# Tuning a minibinder against an Smr domain-containing protein

The target was an Smr domain-containing protein from Ignavibacteriota.

Target sequence: MHNYIYTLDIAHPPVSSDEAEVIMQVEVRKIRNSSSLRVLKIIHGYGSGGRGGTLKTTIRNWLFENRSSFRCMIDGEQANIYNEDIQQMLRECGHNADTDLRSPNRGITIVWVK

Starting binder: MSEKEEEERAERLAKIFVKLFERYPDADYDTIAEAFLVLIKKKNKSHKSLIAKILKKAAKYKNKKIRSAVSKLLMKELKA

Here is the predicted structure of the unmutated complex.
Amino acid sequence: MHNYIYTLDIAHPPVSSDEAEVIMQVEVRKIRNSSSLRVLKIIHGYGSGGRGGTLKTTIRNWLFENRSSFRCMIDGEQANIYNEDIQQMLRECGHNADTDLRSPNRGITIVWVK
Amino acid sequence: MSEKEEEERAERLAKIFVKLFERYPDADYDTIAEAFLVLIKKKNKSHKSLIAKILKKAAKYKNKKIRSAVSKLLMKELKA
């Protein structure tokens, strides 16, 4: 019973925006090539405590630009029981206890890679 | 971009290149180098001069993996 969600923390400590883009390329490839991981949860932060807002913008722009490389991106603010993409992800990938799938968190973005 | 601005940008990008190998000590050259080149080409239309400066600055680091990756990138870029 393995967790198919990998959590990537680029906010603690924060990385630069350029570094974040290269990290994203590496991490999506790692998930794509994994036999067990399917979902990337990115902790990027969201605001006034330093560069969190810049990282959030960088990550979400990068994901939009590269959206053909994965099934969908889910803003952490939209993570709740009404989110259809989360519901479909749970149907295909199985149950997962991560509370960020059910409780909005504006400091994360969830990427269903495969 | 002025020569001074290009040198400063090259220094920042060289540090990022080095940090990526520290973050991924077990990753092979192709994984890190390809991701880094995508970033540089995306962000810099006149990228060959900048890439050469980045690689020269990165080559001064003592880490053998970084020096090997720099050499391979230089060979790749010179052929393109």
């Amino acid at each position: 019973m393995h967790n198919y969600i990998y959590t990537l923390d680029i906010a603690h400590p924060p990385v630069s925006s350029d570094e974040a883009e290269v990290i994203m390329q590496v991490e999506v490839r790692k998930i794509r090539n994994s036999s067990s991981l399917r979902v990337l949860k990115i902790i990027h932060g969201y605001g006034s405590g330093g560069r969190g807002g810049t990282l959030k913008t960088t990550i979400r722009n990068w994901l939009f630009e590269n959206r053909s490389s994965f099934r969908c991106m889910i803003d952490g603010e939209q993570a709740n029981i009404y989110n259809e993409d989360i519901q479909q992800m749970l149907r295909e990938c199985g149950h997962n206890a991560d509370t960020d799938l059910r409780s909005p968190n504006r400091g994360i973005t969830i990427v269903w890679v495969k | 971009m002025s020569e001074k601005e290009e040198e400063e940008r090259a220094e920042r990008l060289a540090k990022i290149f080095v940090k990526l190998f520290e973050r991924y000590p077990d990753a092979d050259y192709d994984t890190i180098a390809e991701a880094f080149l995508v970033l540089i080409k995306k962000k810099n239309k006149s990228h060959k001069s900048l890439i050469a400066k980045i690689l020269k600055k990165a080559a001064k680091y003592k880490n053998k993996k970084i020096r090997s990756a720099v050499s391979k990138l230089l060979m790749k870029e010179l052929k393109a």

All structures and binding effects here were computed rather than measured, and may be mistaken.

## Helix 1 and the acidic patch

Round 1 made L20→D, E34→D and K43→L, which in this model left the binder far worse at binding the target. In the starting design, L20 lay against target V22, E34 paired with target R29, and K43 formed salt bridges with target D18 and E21. The variant could not be placed reliably, perhaps because it put a charge on a hydrophobic surface while giving up salt bridges.

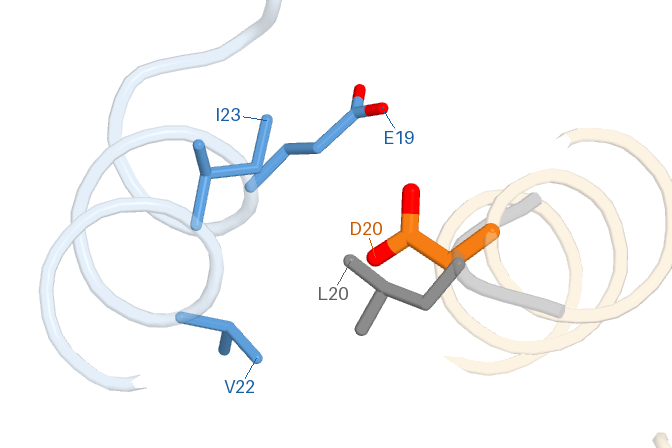
L20→D overlaid on the earlier pose near target E19, V22 and I23, with the old side chain gray, the new one orange and target residues blue. In every panel, a dashed line is a polar contact in that particular model; a bond that most other predictions lack is treated as absent in the text.

For predicted binding, R12→E and K19→R in round 2 were beneficial. Binder K19 had only grazed target E19, whereas arginine formed a salt bridge with it. That seems the likelier source of the gain, since binder E12 brought a like charge near target D18. This variant became the parent, the design on which further mutations were made.

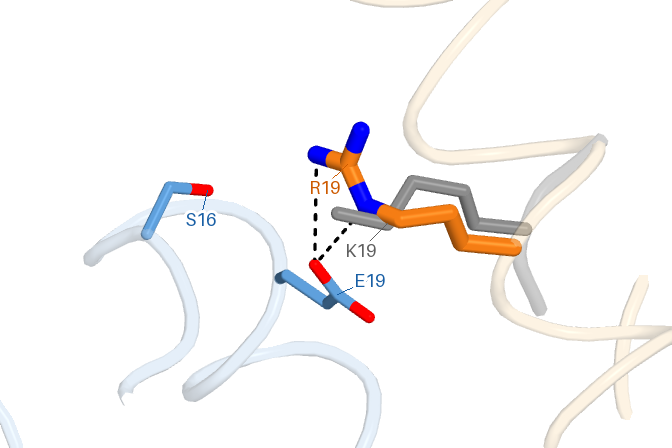
K19→R beside target S16 and E19.

The computed verdict on round 3, R19→S, R23→Q and Y24→H, was greatly reduced binding. Besides the new salt bridge, the parent had R23 resting on target I23 and hydrogen bonding to the backbone of target D9. Its Y24 covered target V26 and E27 and hydrogen bonded to the latter. The shorter replacements may have lacked the reach, and no dependable pose emerged.

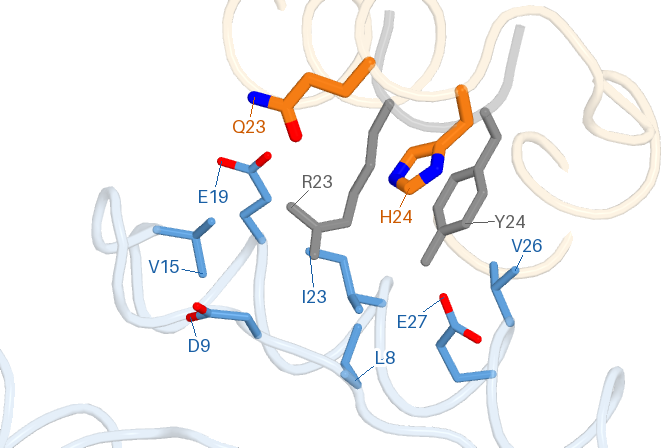
Y24→H and R23→Q overlaid on the earlier pose near target D9, I23, V26 and E27.

In round 4, R9→Y, I16→R and L39→H left the modelled binder much worse at binding. Binder R9 lost its salt bridge to target D18, although R16 formed one in its place and H39 hydrogen bonded to target D18 and E21. Polar groups must shed water to enter an interface, and these new bonds may not have repaid that cost.

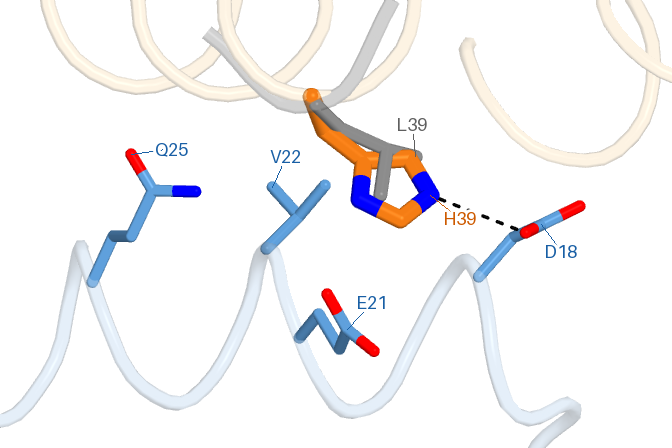
L39→H among target D18, E21, V22 and Q25.

Round 5's L20→F, Y24→I and T31→D were predicted to be highly detrimental. In the parent, these positions met target V22, V26 and E27, and R29. Phenylalanine may have been too bulky, and isoleucine cannot supply tyrosine's hydrogen bond, but without a trustworthy pose the cause stayed open.

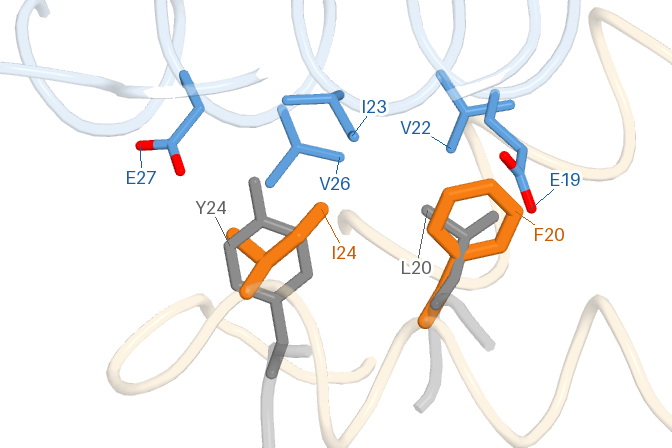
Y24→I and L20→F near target V22, I23, V26 and E27.

For D26→E, V38→K and I54→V in round 6, the prediction was essentially unchanged binding, so the parent stayed. Binder V38 had leaned on target Q25, which lysine only brushed, suggesting that this contact mattered little. The other two positions had no lasting contact with the target.

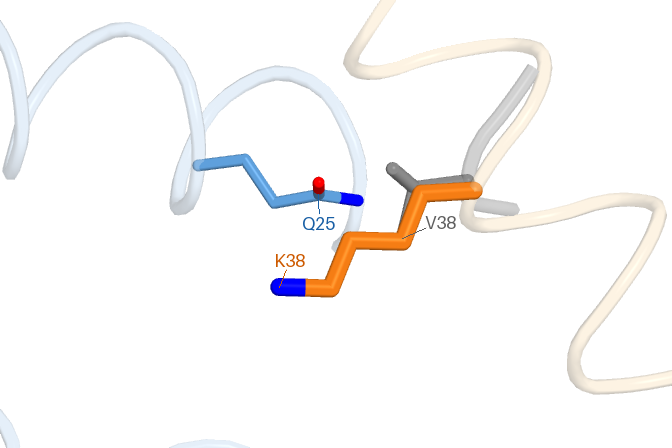
V38→K next to target Q25.

Round 7 introduced R9→Y, Y24→R and K42→R, and the model made this a far poorer binder. Binder Y9 offered target D18 a hydrogen bond in place of a salt bridge. R24 paired with target E27, but left target V26 and approached the like charge of target K30. Binder K42 had bridged target E21 and E65, while arginine held only E21. Any of these trades could have hurt.

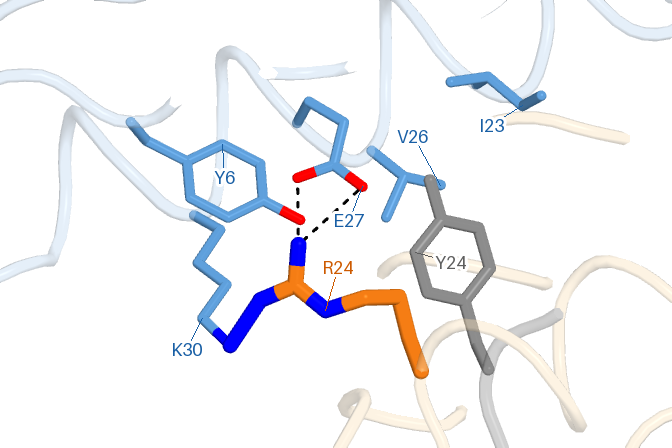
Y24→R near target V26, E27 and K30.

In round 8, R9→L, I16→L and R23→L were strongly detrimental to computed binding. Binder L16 still lay against target E19, but L9 let go of target D18, and L23 lost the arginine's hold on target D9 and I23. Stripping positive charges probably suited this acidic surface poorly.

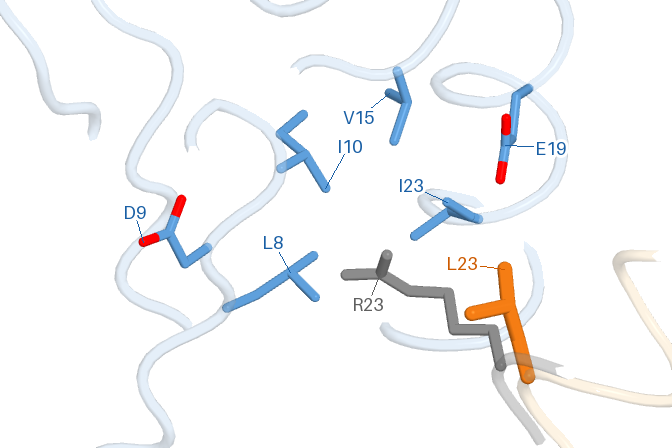
R23→L near target D9, E19 and I23.

## The hydrophobic center and helix 2

Round 9 brought F17→M, T31→D and L39→M, and the predicted verdict was improved binding. Binder T31 had simply rested against target R29, whereas aspartate formed a salt bridge with it. The flexible M39 stayed on target D18 and V22 but left E21, and binder M17 made no steady contact. The charge pair is a plausible explanation, though it was not tested alone. All three mutations entered the parent.

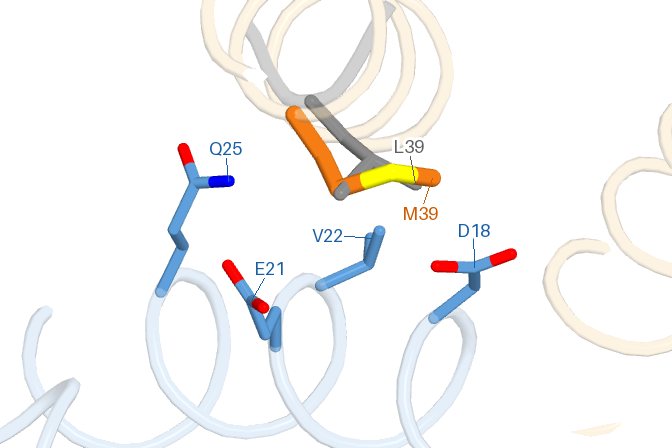
L39→M beside target D18, E21, V22 and Q25.

With R19→E, A35→Q and F36→Y, round 10 appeared to bind far worse in the model. The binder's new glutamate faced the target's E19, turning attraction into repulsion. Binder Q35 lost alanine's contacts with target Q25 and met V26 instead, while Y36 drew back from target V22. The whole pose shifted, possibly to accommodate the larger side chains.

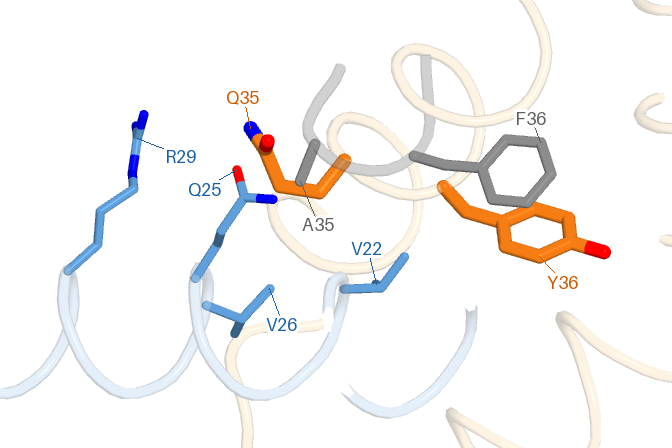
A35→Q and F36→Y near target V22, Q25 and V26.

Round 11's I16→L, L20→Y and K42→E were severely detrimental to predicted binding. The parent's L20 nestled among target E19, V22 and I23, where tyrosine may not fit, and its I16 touched target E19. Reversing binder K42 would also set an acid against target E21 and E65. No reliable pose was available to check either idea.

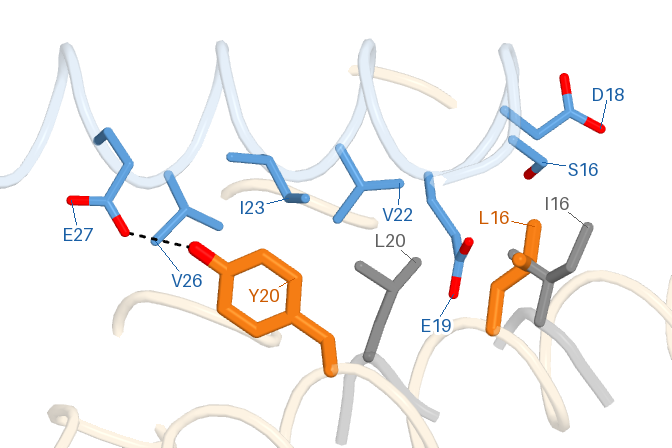
L20→Y and I16→L near target E19, V22 and I23.

The model's verdict on I32→V, V38→K and S71→V in round 12 was better binding, and all three were carried forward. The local contacts did not explain why: binder V32 loosened its contact with target V26, K38 only skimmed target Q25, and V71 had no steady target partner. Elsewhere, binder A35 lost its backbone hydrogen bond to target Q25, while D28 gained a salt bridge with target K30, which may have helped.

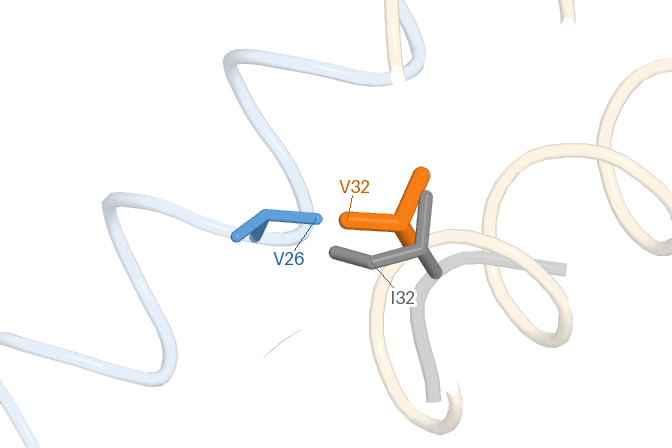
I32→V beside target V26.

In round 13, S2→T and A35→G left modelled binding no better or worse, and neither was kept. Binder position 2 made no steady contact. Losing alanine's methyl group thinned the contact with target V22 and Q25, apparently at little cost.

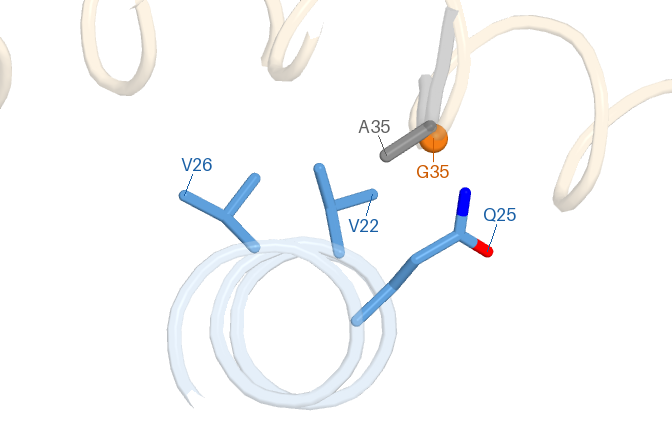
A35→G facing target V22, Q25 and V26.

## The outer surface, the center and the basic edge

S49→E and N63→D in round 14 were neutral for predicted binding, leaving the parent in place. These binder positions, in helix 3 and a loop, did not engage the target before or after, so the added charges probably had little to act on.

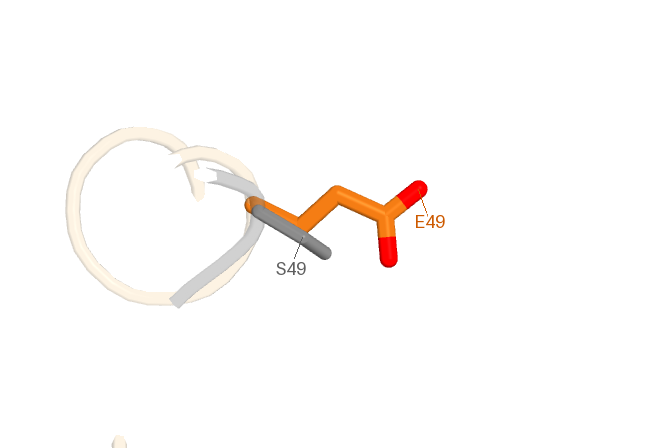
S49→E, with no target residue close enough to draw.

Round 15 combined L20→D, D31→V and A35→G, and the computed result was sharply reduced binding. No convincing pose was found. Since glycine had been tolerated in round 13, suspicion fell on the other two: aspartate replaced the leucine covering target V22 and I23, and valine could not form a salt bridge with target R29.

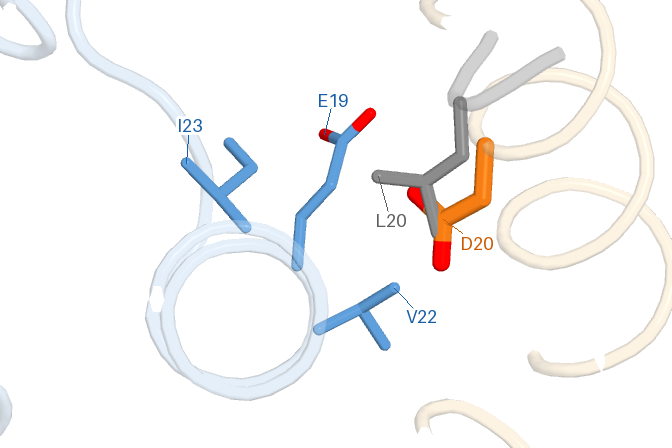
L20→D near target E19, V22 and I23.

In this model, round 16's R9→W, D28→Q and V32→P made binding much worse. Binder W9 hydrogen bonded to target D18 without pairing charges, and Q28 lost the bridge to target K30. Like valine, P32 hardly reached target V22 and V26, but proline may have strained the binder's helix 2.

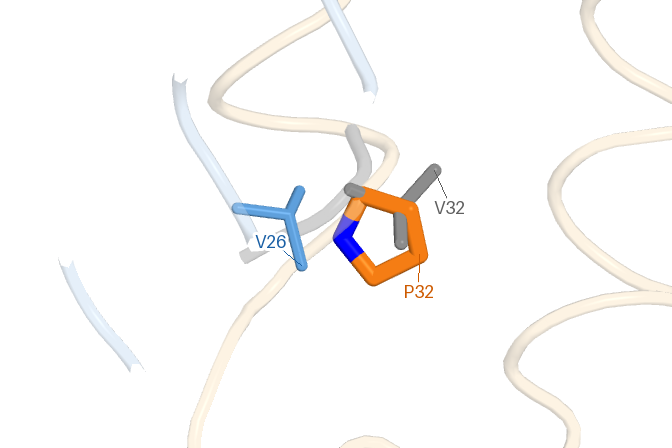
V32→P beside target V26.

R9→N, A35→S and K43→I in round 17 were predicted to be very detrimental. Binder N9 and I43 both fell out of contact, giving up salt bridges to the patch formed by target D18 and E21, which seems the likeliest cause. Binder S35 kept target Q25 but lost V22, and E34 parted from target R29.

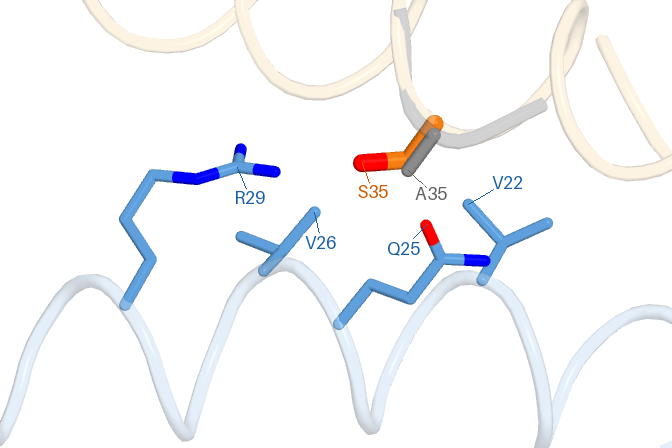
A35→S near target V22, Q25, V26 and R29.

The predicted verdict on round 18, Y24→N, D28→N and A35→D, was reduced binding. Binder N24 hydrogen bonded to target K30 instead of covering V26 and E27, and N28 lost its salt bridge. Binder D35 paired with target R29, but D31 and E34 both stopped doing so, suggesting that the new acid merely competed for an occupied partner.

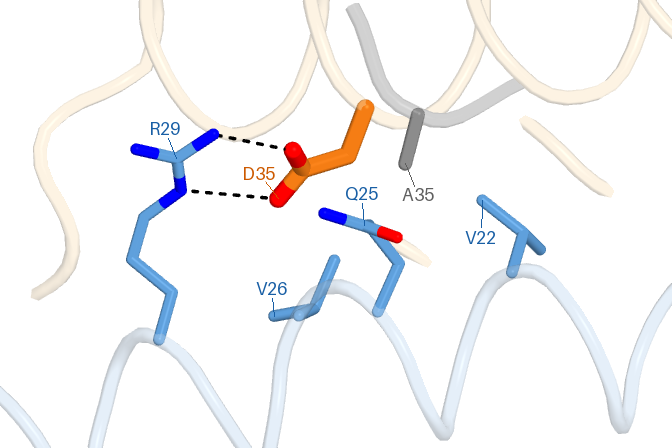
A35→D near target Q25, V26 and R29.

Round 19's D28→L and K48→R left computed binding about the same, and the parent was retained. Binder L28 lay against target K30 in place of the salt bridge, so that charge pair appeared replaceable. Binder position 48 had no steady contact either way.

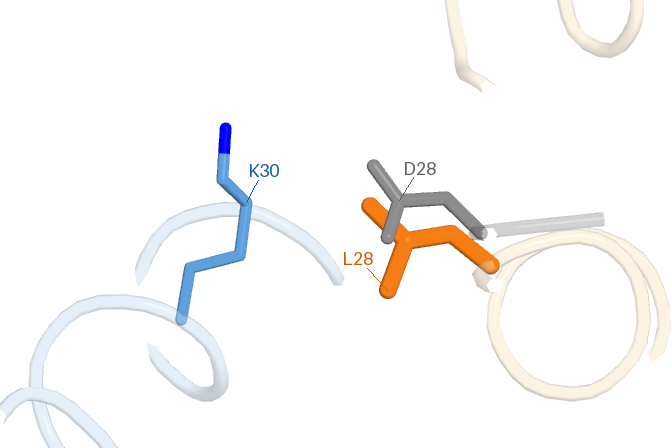
D28→L beside target K30.

## The whole interface

The best design came from round 12 and was predicted to bind far better than the start. It carried R12→E, F17→M, K19→R, T31→D, I32→V, V38→K, L39→M and S71→V.

Its sequence: MSEKEEEERAEELAKIMVRLFERYPDADYDDVAEAFLKMIKKKNKSHKSLIAKILKKAAKYKNKKIRSAVVKLLMKELKA

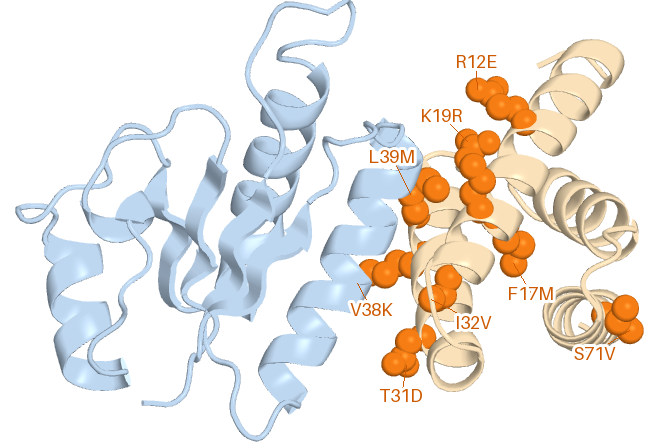
The final complex, with the target pale blue, the binder pale orange and side chains that differ from the start as orange spheres.

Mutations always came in groups, so the role of each position is an inference. The predictions favor a snug hydrophobic center over target V22, I23 and V26, built from binder L20, Y24, F36 and M39, with a small residue at 35 and I16 alongside. Binder R23 adds a long side chain that lies on target I23 and can reach the backbone of target D9.

Around that center, they favor complementary charges. Binder R9, R19, K42 and K43 meet the target's acidic D18, E19, E21 and E65, while binder D31 and E34 meet target R29. Binder positions 28 and 38 look more forgiving.

The changes to avoid, by these predictions, are charged or aromatic residues at binder position 20, replacements for Y24, larger polar residues at 35, proline within helix 2, and removal or reversal of the positive charges that pair with the acidic patch.